The target is a peptidyl-prolyl cis-trans isomerase from Bacteroidota: MITTASGLQYKTLKEGTGDKAKSGDEVFIHETMSYRNDSLLFDSRTLPTPVKVLIGGNQAIKGVDEGLRGMQQGEIRKMIVPPALSKRSGNPTFPHPDSVLVYEVELIEIVK

The starting binder is an antibody Fv: VH: QVQLVQSGAEVKKPGASVKVSCKASGYNILVGMLHWVRQAPGQGLEWIGKIAPRTGKTHFNQKFEDRATLTVDRSTSTVYMELSSLRSEDTAVYYCAKSKMYYFDYWGQGTTVTVSS VL: DIQMTQSPSSLSASVGDRVTITCRTSGNKNTLLAWYQQKPGKAPKLLIYNGDILKDAVPSRFSGSGSGTDYTLTISSLQPEDFATYYCQHGDDEYSTFGGGTKVEIK

Predicted starting complex, target first:
């Protein structure tokens, strides 16, 4: 596990290749979200298509936006997101705002 | 705790259909994919297909695509697998399993289906 | 799409032996291999996911490794409770595939 200055922790579970994602990139990802006890809250694979995120565009929680930076296509990254990095606009109770969130994020594609 | 509970054993004749249920508890069924896997006596595991409980969208092993149907009843948190035009080769234990990403972290207890004349 | 060739199909070993089981994939797709243990009359149990990550409560004598098309499950010191059948598995957005299985028997 690597701990960043913001308090985000992450570890690469599967390496990717090619260019590294950066601020301003649009990416397609799959993600799972769980509490620390491995209680699954969401798997984007249940959606019709992968999730599109503009990195730096306030479209993902702060921790995931940070954790996407430097990912390569095909990479899977585990991210441990403290409550301070998971604030959500208009999200009062789900996921619980004071809980640590555990993400496993797969970078499907960086849009050129 | 996550639990997948399947319906009881079935005995069927060739040409009939079987419908096996898988009731999920301990998590929100909408957040993960549900799969069906079978195992004939003395044989390995064979993936049948999956369903996204949120949308009802399915994918199948080509071998089963024309005979298998997966459905969901969201109100009871239950997924069903129906296999039609049964043959003796369909005798197997049928498992449901929950995935996280691409791997099966929780499995049902299995349902024995016996096809005999 | 991806075929999984698992070898050996069976092996005999003694308690304390190092056991290695191999799984070969037919393609270059994103290979997220998992390994399962199955005892007679029971559902499979997830041991290892994403190639080398142990599921919680799985003993550390189990390990996964590999790259490209070749992957291994290793039991560093076989215990009596490890006599079972082991399966590798790959999945993607469309399909899932199991290897043929490896039965580990007491010598």
């Amino acid at each position: 596990m690597i701990t960043t200055a913001s308090g985000l922790q992450y570890k690469t579970l599967k390496e990717g290749t090619g260019d590294k994602a950066k601020s301003g990139d649009e990416v397609f990802i799959h993600e799972t979200m769980s509490y620390r006890n491995d209680s699954l809250l969401f798997d984007s694979r249940t959606l019709p298509t992968p999730v599109k995120v503009l990195i730096g565009g306030n479209q993902a929680i702060k921790g995931v936006d940070e954790g996407l930076r430097g990912m390569q296509q095909g990479e899977i990254r585990k991210m441990i997101v403290p409550p301070a990095l998971s604030k959500r606009s208009g999200n009062p109770t789900f996921p619980h705002p004071d809980s640590v969130l555990v993400y496993e994020v797969e970078l499907i594609e960086i849009v050129k | 705790q996550v639990q997948l509970v399947q319906s009881g054993a079935e005995v069927k004749k060739p040409g009939a259909s079987v419908k096996v249920s898988c009731k999920a508890s301990g998590y929100n069924i909408l957040v993960g994919m549900l799969h069906w896997v079978r195992q004939a006596p003395g044989q390995g595991l064979e993936w049948i297909g999956k369903i996204a409980p949120r949308t009802g969208k399915t994918h199948f092993n080509q071998k089963f695509e024309d005979r298998a149907t997966l459905t969901v009843d969201r109100s009871t948190s239950t997924v069903y697998m129906e296999l039609s035009s049964l043959r003796s080769e369909d005798t197997a234990v049928y498992y449901c399993a929950k995935s996280k990403m691409y791997y099966f972290d929780y499995w049902g207890q299995g349902t024995t289906v016996t096809v005999s004349s | 799409d991806i075929q999984m060739t698992q070898s050996p199909s069976s092996l005999s070993a003694s308690v304390g032996d190092r056991v290695t089981i191999t799984c070969r994939t037919s393609g270059n797709k994103n290979t997220l291999l998992a390994w399962y243990q199955q005892k007679p009359g029971k559902a499979p149990k997830l041991l290892i996911y994403n190639g080398d990550i142990l599921k919680d409560a799985v003993p550390s004598r189990f390990s996964g490794s590999g790259s490209g098309t070749d992957y291994t499950l290793t039991i560093s010191s076989l215990q009596p409770e490890d006599f079972a059948t082991y399966y590798c598995q790959h999945g993607d957005d469309e399909y899932s595939t199991f290897g043929g299985g490896t039965k580990v028997e007491i010598k």

Binder residues are marked HC (heavy chain) or LC (light chain), and unmarked residues are the target's. Numbering is sequential along each chain. Every structure and every verdict on binding comes from computation, not measurement.

The site spans several strands, a short helix and adjoining loops. It mixes hydrophobic side chains (Leu13, Leu40, Ile76) with acids (Asp38, Glu104, Glu106) and bases (Lys11, Lys14, Arg45, Lys78). At the start, the third HC loop reaches between Asp38 and Arg45, the first two cover the stretch from Leu40 to Pro48, and the LC meets Leu13 and Lys14. Each candidate is made from the baseline, the best design so far, and compared with it.

## Candidate 1: HC 57 and 99

Carrying glutamine in place of HC Lys57 and histidine in place of HC Ser99, the binder is predicted to be far weaker than the baseline, which stands. The original residues only graze Pro48 and Leu40, respectively. The candidate has no reliable pose, so contacts cannot explain the loss.

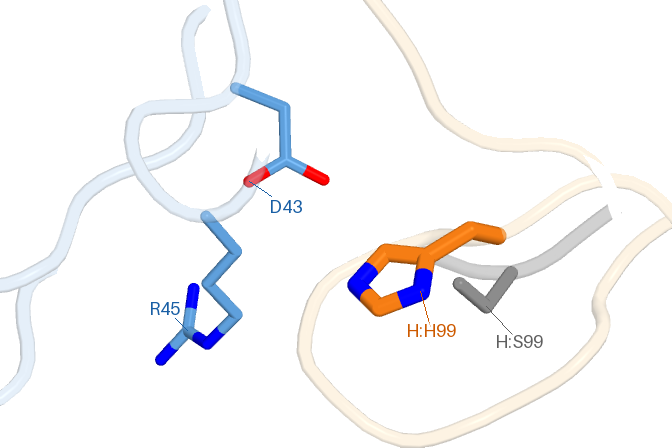
Histidine in place of HC Ser99 near Asp43 and Arg45, with the old side chain gray, the new one orange and target residues blue. Dashes in these pictures mark polar contacts in a single prediction; the description keeps to bonds found in a majority of the models.

## Candidate 2: HC 31 and LC 50

With glycine in place of HC Val31 and tryptophan in place of LC Asn50, predicted binding is weaker, and neither is kept. Glycine retains the backbone hydrogen bond to Asp43 but gives up valine's packing against Leu40, Leu41 and Phe42. Tryptophan covers Leu13, Ile76 and Glu104, where asparagine only brushes Leu13. The gains apparently fail to offset the losses, which include HC hydrogen bonds to Ser34 and Glu106.

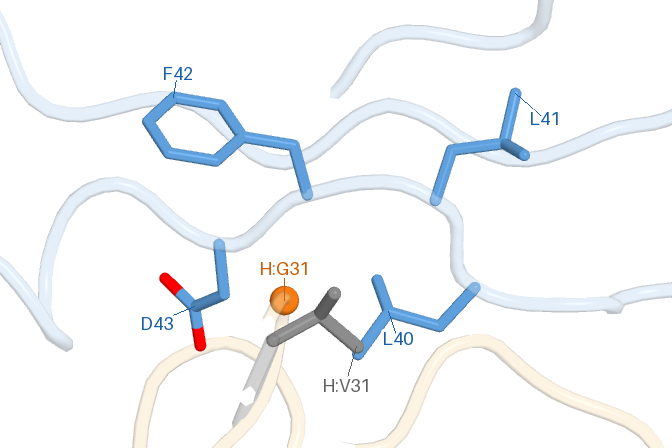
Glycine in place of HC Val31, with Leu40, Leu41, Phe42 and Asp43.

## Candidate 3: HC 100 and LC 53

This candidate has histidine in place of HC Lys100 and glutamate in place of LC Ile53; computed affinity rises, making it the baseline. Histidine stays against Leu40 and trades lysine's Asp38 salt bridge and Ser34 hydrogen bond for a hydrogen bond to Glu104. Glutamate exchanges isoleucine's contact with Leu13 for a salt bridge to Lys78. Both find suitable polar partners, and either could account for the gain.

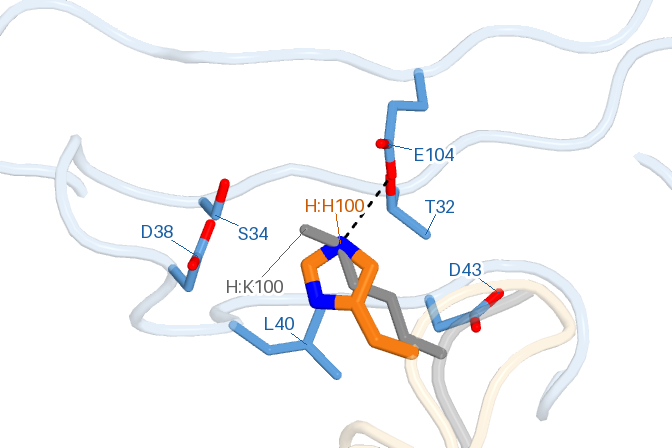
Histidine in place of HC Lys100, with Ser34, Asp38, Leu40 and Glu104.

## Candidate 4: LC 32 and 53

On this prediction, phenylalanine in place of LC Leu32 and glycine in place of LC Glu53 would make binding far weaker, so both are dropped. In the baseline, leucine rests on Leu13 and Ile76 while glutamate pairs with Lys78. No dependable pose emerges for the candidate. Glycine cannot supply the charge and the ring may fit poorly, but the effects cannot be separated.

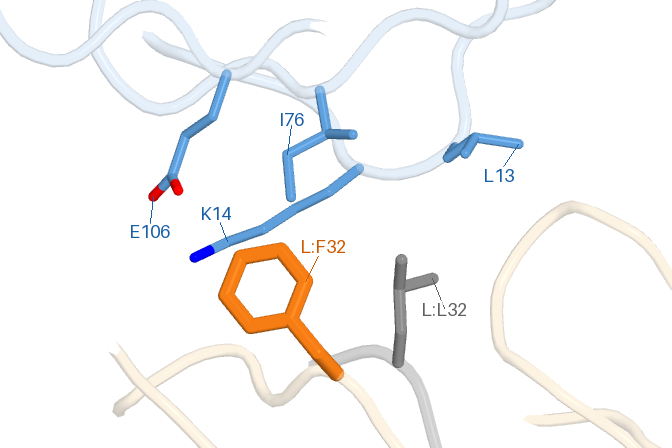
Phenylalanine in place of LC Leu32, with Leu13, Lys14 and Ile76.

## Candidate 5: LC 31

Carrying leucine in place of LC Thr31, the binder is predicted to be stronger and becomes the baseline. Threonine has no lasting contact, whereas leucine lies against Leu13 and forms a backbone-to-backbone hydrogen bond with it. Pairing the hydrophobic side chains plausibly holds the loop against the target strand, outweighing the contacts HC Met101 loses with Asp43 and Arg45.

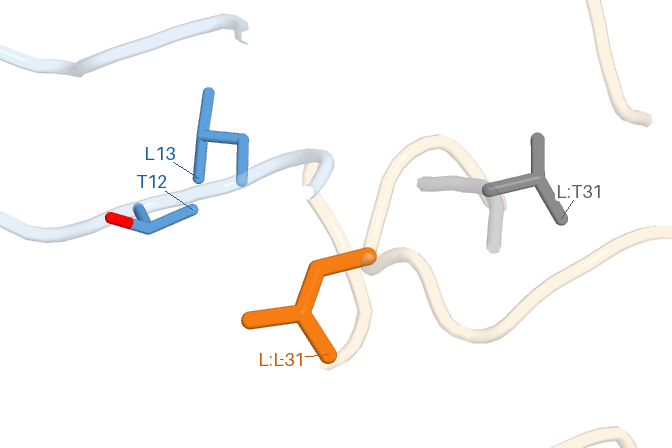
Leucine in place of LC Thr31 beside Thr12 and Leu13, with the old binder laid onto the new pose.

## Candidate 6: HC 31 and 101

With isoleucine in place of HC Val31 and leucine in place of HC Met101, modelled binding is weaker, and the baseline holds. Isoleucine still touches Leu40 and Leu41 but lacks the backbone bond to Asp43, and HC Arg54 loses its hydrogen bond to Thr46. Leucine meets Glu104 as methionine does. Extra bulk at HC 31 may displace the backbone, though that replacement is not tested alone.

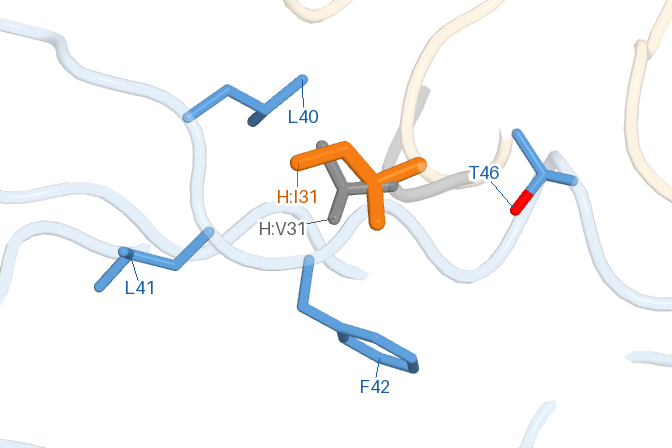
Isoleucine in place of HC Val31, with Leu40, Leu41, Phe42 and Thr46.

## Candidate 7: HC 101 and 103

Here the binder has leucine in place of HC Met101 and arginine in place of HC Tyr103; predicted affinity increases, and both join the baseline. Tyrosine hardly reaches Glu104, but arginine forms salt bridges with both Glu104 and Asp38. Leucine keeps the Glu104 contact and adds Thr32. Since the same leucine appears in candidate 6, a positive charge between the acids is an appealing explanation, although leucine may contribute.

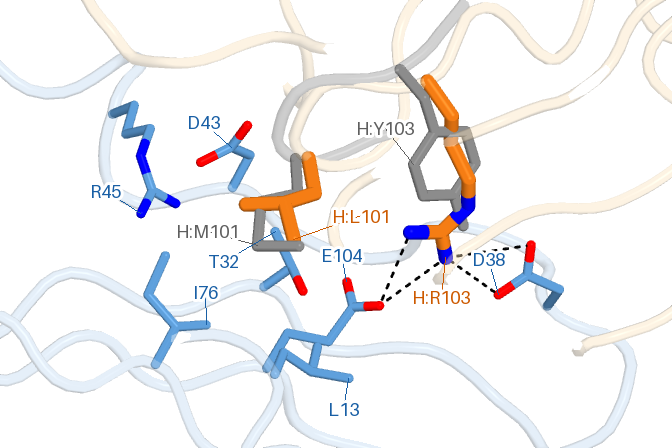
Leucine in place of HC Met101 and arginine in place of HC Tyr103, with Thr32, Asp38 and Glu104.

## Candidate 8: LC 30

On this prediction, aspartate in place of LC Asn30 would leave binding about the same, so asparagine stays. Both side chains lie against Lys14. The added negative charge forms no salt bridge with that lysine, which suggests that proximity alone is not enough.

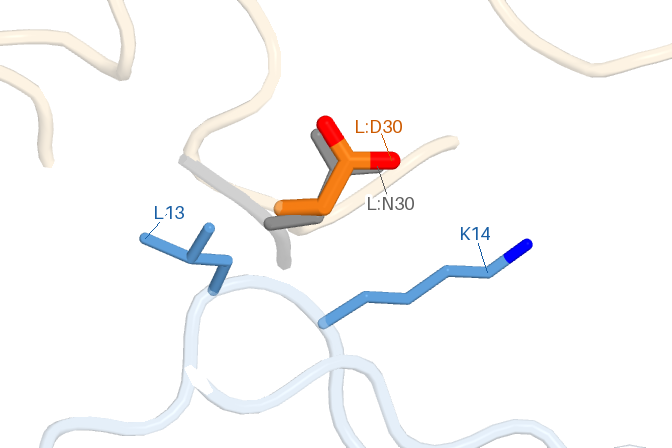
Aspartate in place of LC Asn30, with Leu13 and Lys14.

## Candidate 9: HC 55 and LC 93

Carrying valine in place of HC Thr55 and threonine in place of LC Asp93, the binder is expected to bind much like the baseline, which is retained. Valine preserves the contact with Pro48. Removing the aspartate ends both a salt bridge with Arg45 and a close approach to the like-charged Glu106, so the effects may cancel.

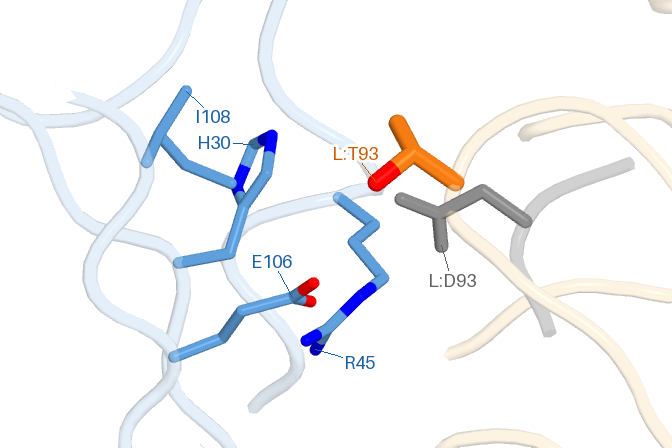
Threonine in place of LC Asp93, with His30, Arg45 and Glu106.

## Candidate 10: HC 100 and LC 31

With tyrosine in place of HC His100 and tryptophan in place of LC Leu31, computed binding is weaker, and neither is adopted. Tyrosine bonds to Ser34 but lacks histidine's hydrogen bonds to Glu104 and the Asp38 backbone. HC Arg103 and LC Lys55 also lose their bridges to Asp38. Tryptophan keeps the Leu13 contacts and adds Thr12 and Glu15, so disruption around Asp38 seems the likelier cause.

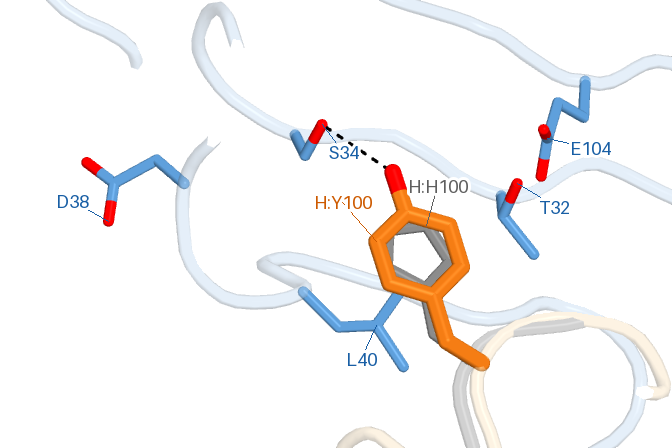
Tyrosine in place of HC His100, with Ser34, Asp38, Leu40 and Glu104.

## Candidate 11: LC 50 and 53

This candidate has arginine in place of LC Asn50 and aspartate in place of LC Glu53; predicted affinity falls, and the baseline stands. Arginine loses asparagine's hydrogen bond to Glu104 and only skims Leu13. Aspartate keeps glutamate's charge but not its salt bridges to Lys11 and Lys78, perhaps because it is one carbon shorter.

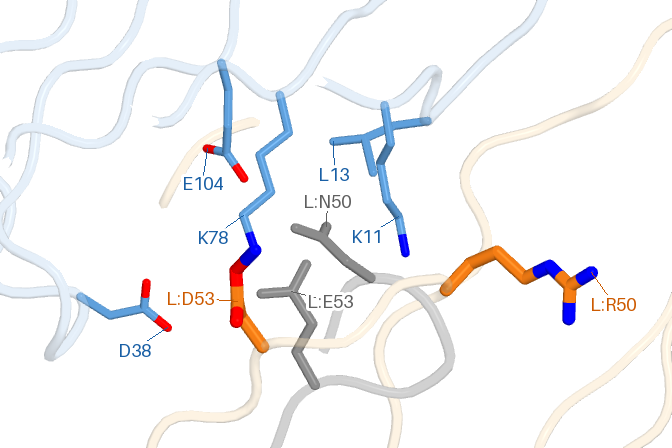
Arginine in place of LC Asn50 and aspartate in place of LC Glu53, with Lys11, Leu13, Lys78 and Glu104.

## Candidate 12: HC 54 and 55

On this prediction, leucine in place of HC Arg54 and serine in place of HC Thr55 would make little difference to binding, and neither is kept. Leucine still touches Thr46, without arginine's hydrogen bond or its Leu47 contact. Serine stays on Pro48 and adds a hydrogen bond to the Thr46 backbone, which may compensate.

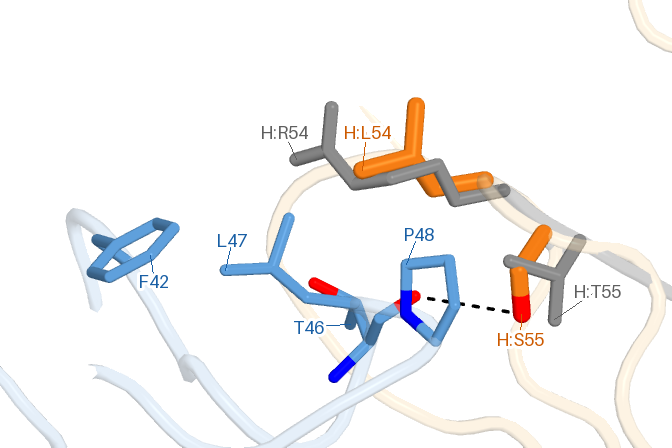
Leucine in place of HC Arg54 and serine in place of HC Thr55, with Thr46, Leu47 and Pro48.

## Candidate 13: HC 32 and 101

Carrying alanine in place of HC Gly32 and isoleucine in place of HC Leu101, the binder is predicted to be about as strong as the baseline, which remains. Alanine, like glycine, makes only glancing contact. Isoleucine keeps Glu104 and trades Thr32 for Arg45. Nearby changes appear to balance: HC Tyr102 gains a hydrogen bond to Glu106, for example, while LC Asp93 loses its Arg45 bridge.

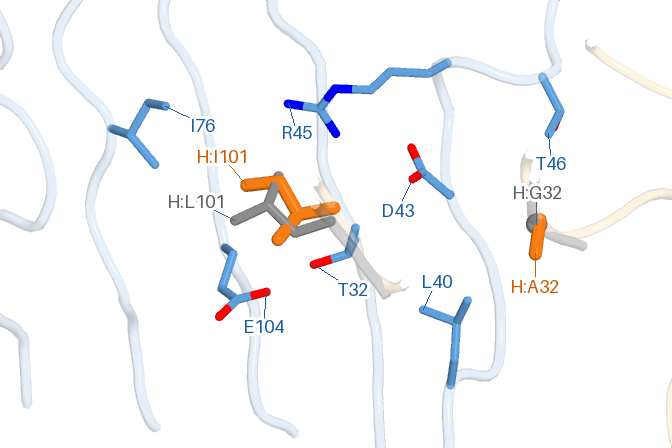
Isoleucine in place of HC Leu101 and alanine in place of HC Gly32, with Thr32, Leu40, Arg45 and Glu104.

## Candidate 14: HC 99 and 101

With threonine in place of HC Ser99 and glutamate in place of HC Leu101, predicted binding is far weaker, and both are discarded. Serine only grazes Leu40, while leucine sits against Thr32 and Glu104. A glutamate there could be repelled by Glu104, but no trustworthy pose confirms this, and threonine may also disturb the loop.

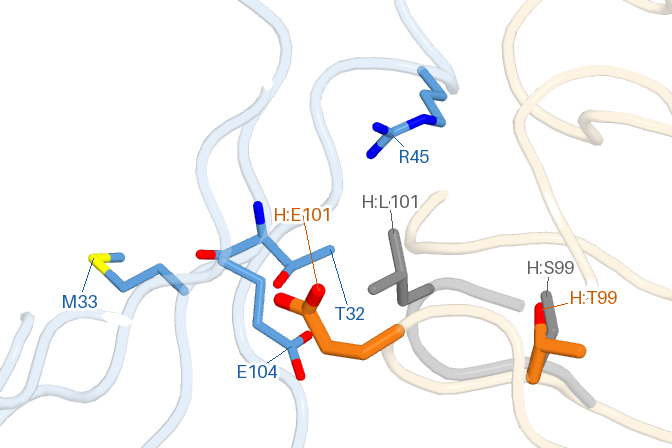
Glutamate in place of HC Leu101 and threonine in place of HC Ser99, laid onto the earlier pose near Thr32, Arg45 and Glu104.

## Candidate 15: LC 32

Here the only replacement is tyrosine in place of LC Leu32; computed affinity drops sharply, so leucine stays. The packing against Leu13 disappears, and tyrosine makes just marginal contact with Ile76 and Glu104. The position seems to suit an aliphatic side chain better than a ring, consistent with phenylalanine in candidate 4.

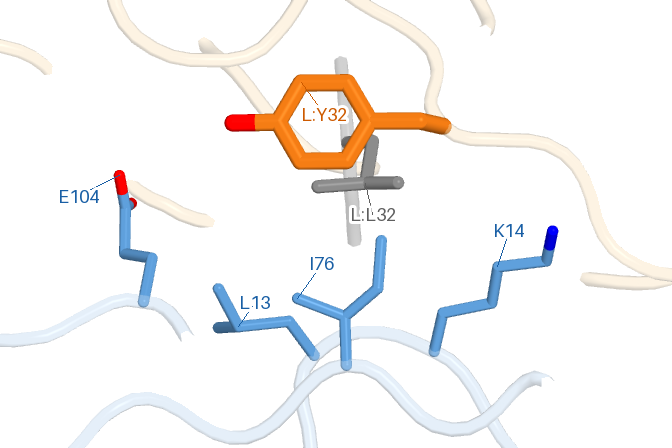
Tyrosine in place of LC Leu32, with Leu13, Ile76 and Glu104.

## Candidate 16: HC 33 and 54

On this prediction, leucine in place of HC Met33 and asparagine in place of HC Arg54 would leave binding roughly level, and the baseline holds. Leucine keeps methionine's Thr46 contact and adds Arg45. Asparagine loses arginine's hydrogen bond and scarcely reaches Thr46 or Leu47. As in candidate 12, this arginine looks replaceable.

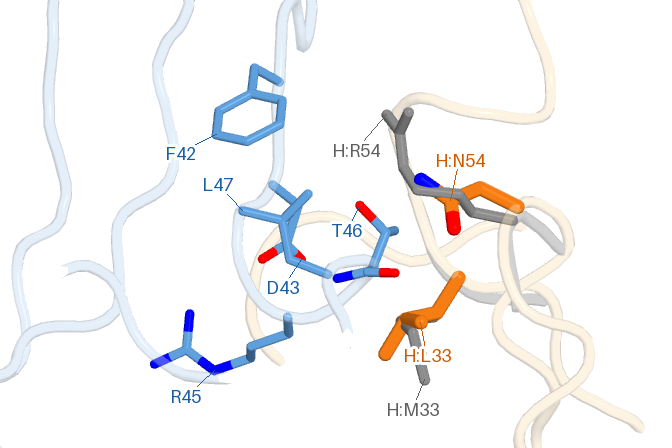
Leucine in place of HC Met33 and asparagine in place of HC Arg54, with Arg45, Thr46 and Leu47.

## Candidate 17: LC 50 and 53

Carrying tyrosine in place of LC Asn50 and glutamine in place of LC Glu53, the binder is predicted to be far weaker and is set aside. Tyrosine preserves the Leu13 contact and Glu104 hydrogen bond and adds Ile76. Neutral glutamine settles on Leu13, giving up the bridges to Lys11 and Lys78. The missing charge is a plausible cause, though the ring may matter too and several HC contacts shift.

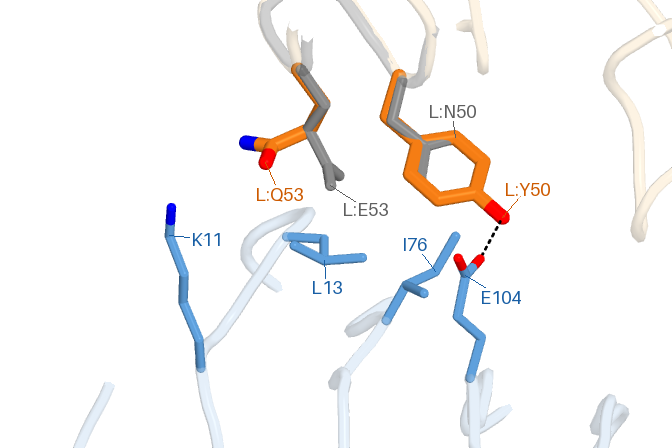
Tyrosine in place of LC Asn50 and glutamine in place of LC Glu53 near Lys11, Leu13, Ile76 and Glu104, with the old binder laid onto the new pose.

## Candidate 18: HC 103 and LC 30

With glycine in place of HC Arg103 and aspartate in place of LC Asn30, modelled binding is far weaker, and neither is kept. Glycine loses the salt bridges to Asp38 and Glu104, and HC His100 slips off Thr32 and Leu40. Aspartate still touches Lys14 and makes little difference alone in candidate 8, so the loss most likely comes from removing arginine.

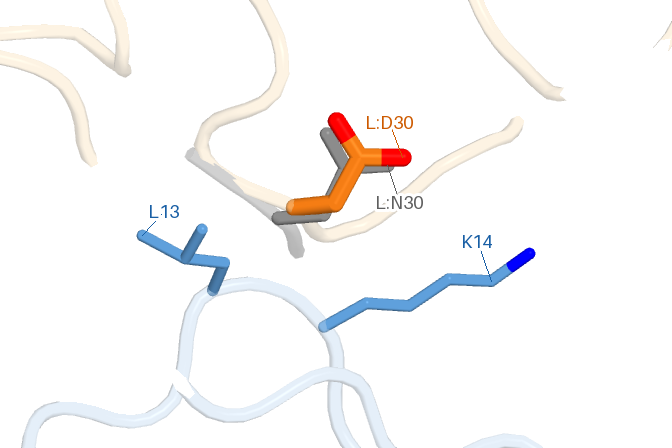
Aspartate in place of LC Asn30, with Leu13 and Lys14.

## What the target wants

The best design is candidate 7, predicted to bind far better than the start, with a confidently modelled interface. It carries the replacements HC His100, HC Leu101, HC Arg103, LC Leu31 and LC Glu53: VH: QVQLVQSGAEVKKPGASVKVSCKASGYNILVGMLHWVRQAPGQGLEWIGKIAPRTGKTHFNQKFEDRATLTVDRSTSTVYMELSSLRSEDTAVYYCAKSHLYRFDYWGQGTTVTVSS VL: DIQMTQSPSSLSASVGDRVTITCRTSGNKNLLLAWYQQKPGKAPKLLIYNGDELKDAVPSRFSGSGSGTDYTLTISSLQPEDFATYYCQHGDDEYSTFGGGTKVEIK

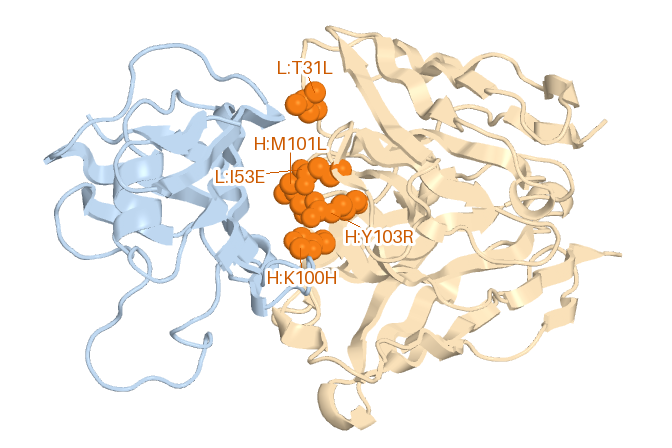
The final complex, with the target pale blue, the binder pale orange and side chains that differ from the start as orange spheres.

Around Asp38 and Glu104, the predictions favor arginine at HC 103 to bridge the acids, alongside a hydrogen-bonding histidine at HC 100 and leucine or isoleucine at HC 101. At Leu13 they favor leucines at LC 31 and LC 32, each supported by a single replacement. Paired replacements suggest, less firmly, keeping glutamate at LC 53 to reach Lys11 and Lys78, a small polar asparagine at LC 50, and valine at HC 31 for packing and the backbone bond to Asp43. HC 33, HC 54, HC 55, LC 30 and LC 93 appear tolerant of the replacements tried.

The predictions most clearly disfavor an aromatic ring at LC 32 and removal of HC Arg103. Bulky residues at LC 50, a shorter or neutral residue instead of LC Glu53, tyrosine at HC 100, an acid at HC 101 and larger residues at HC 99 also look best avoided, though each is seen only alongside another replacement.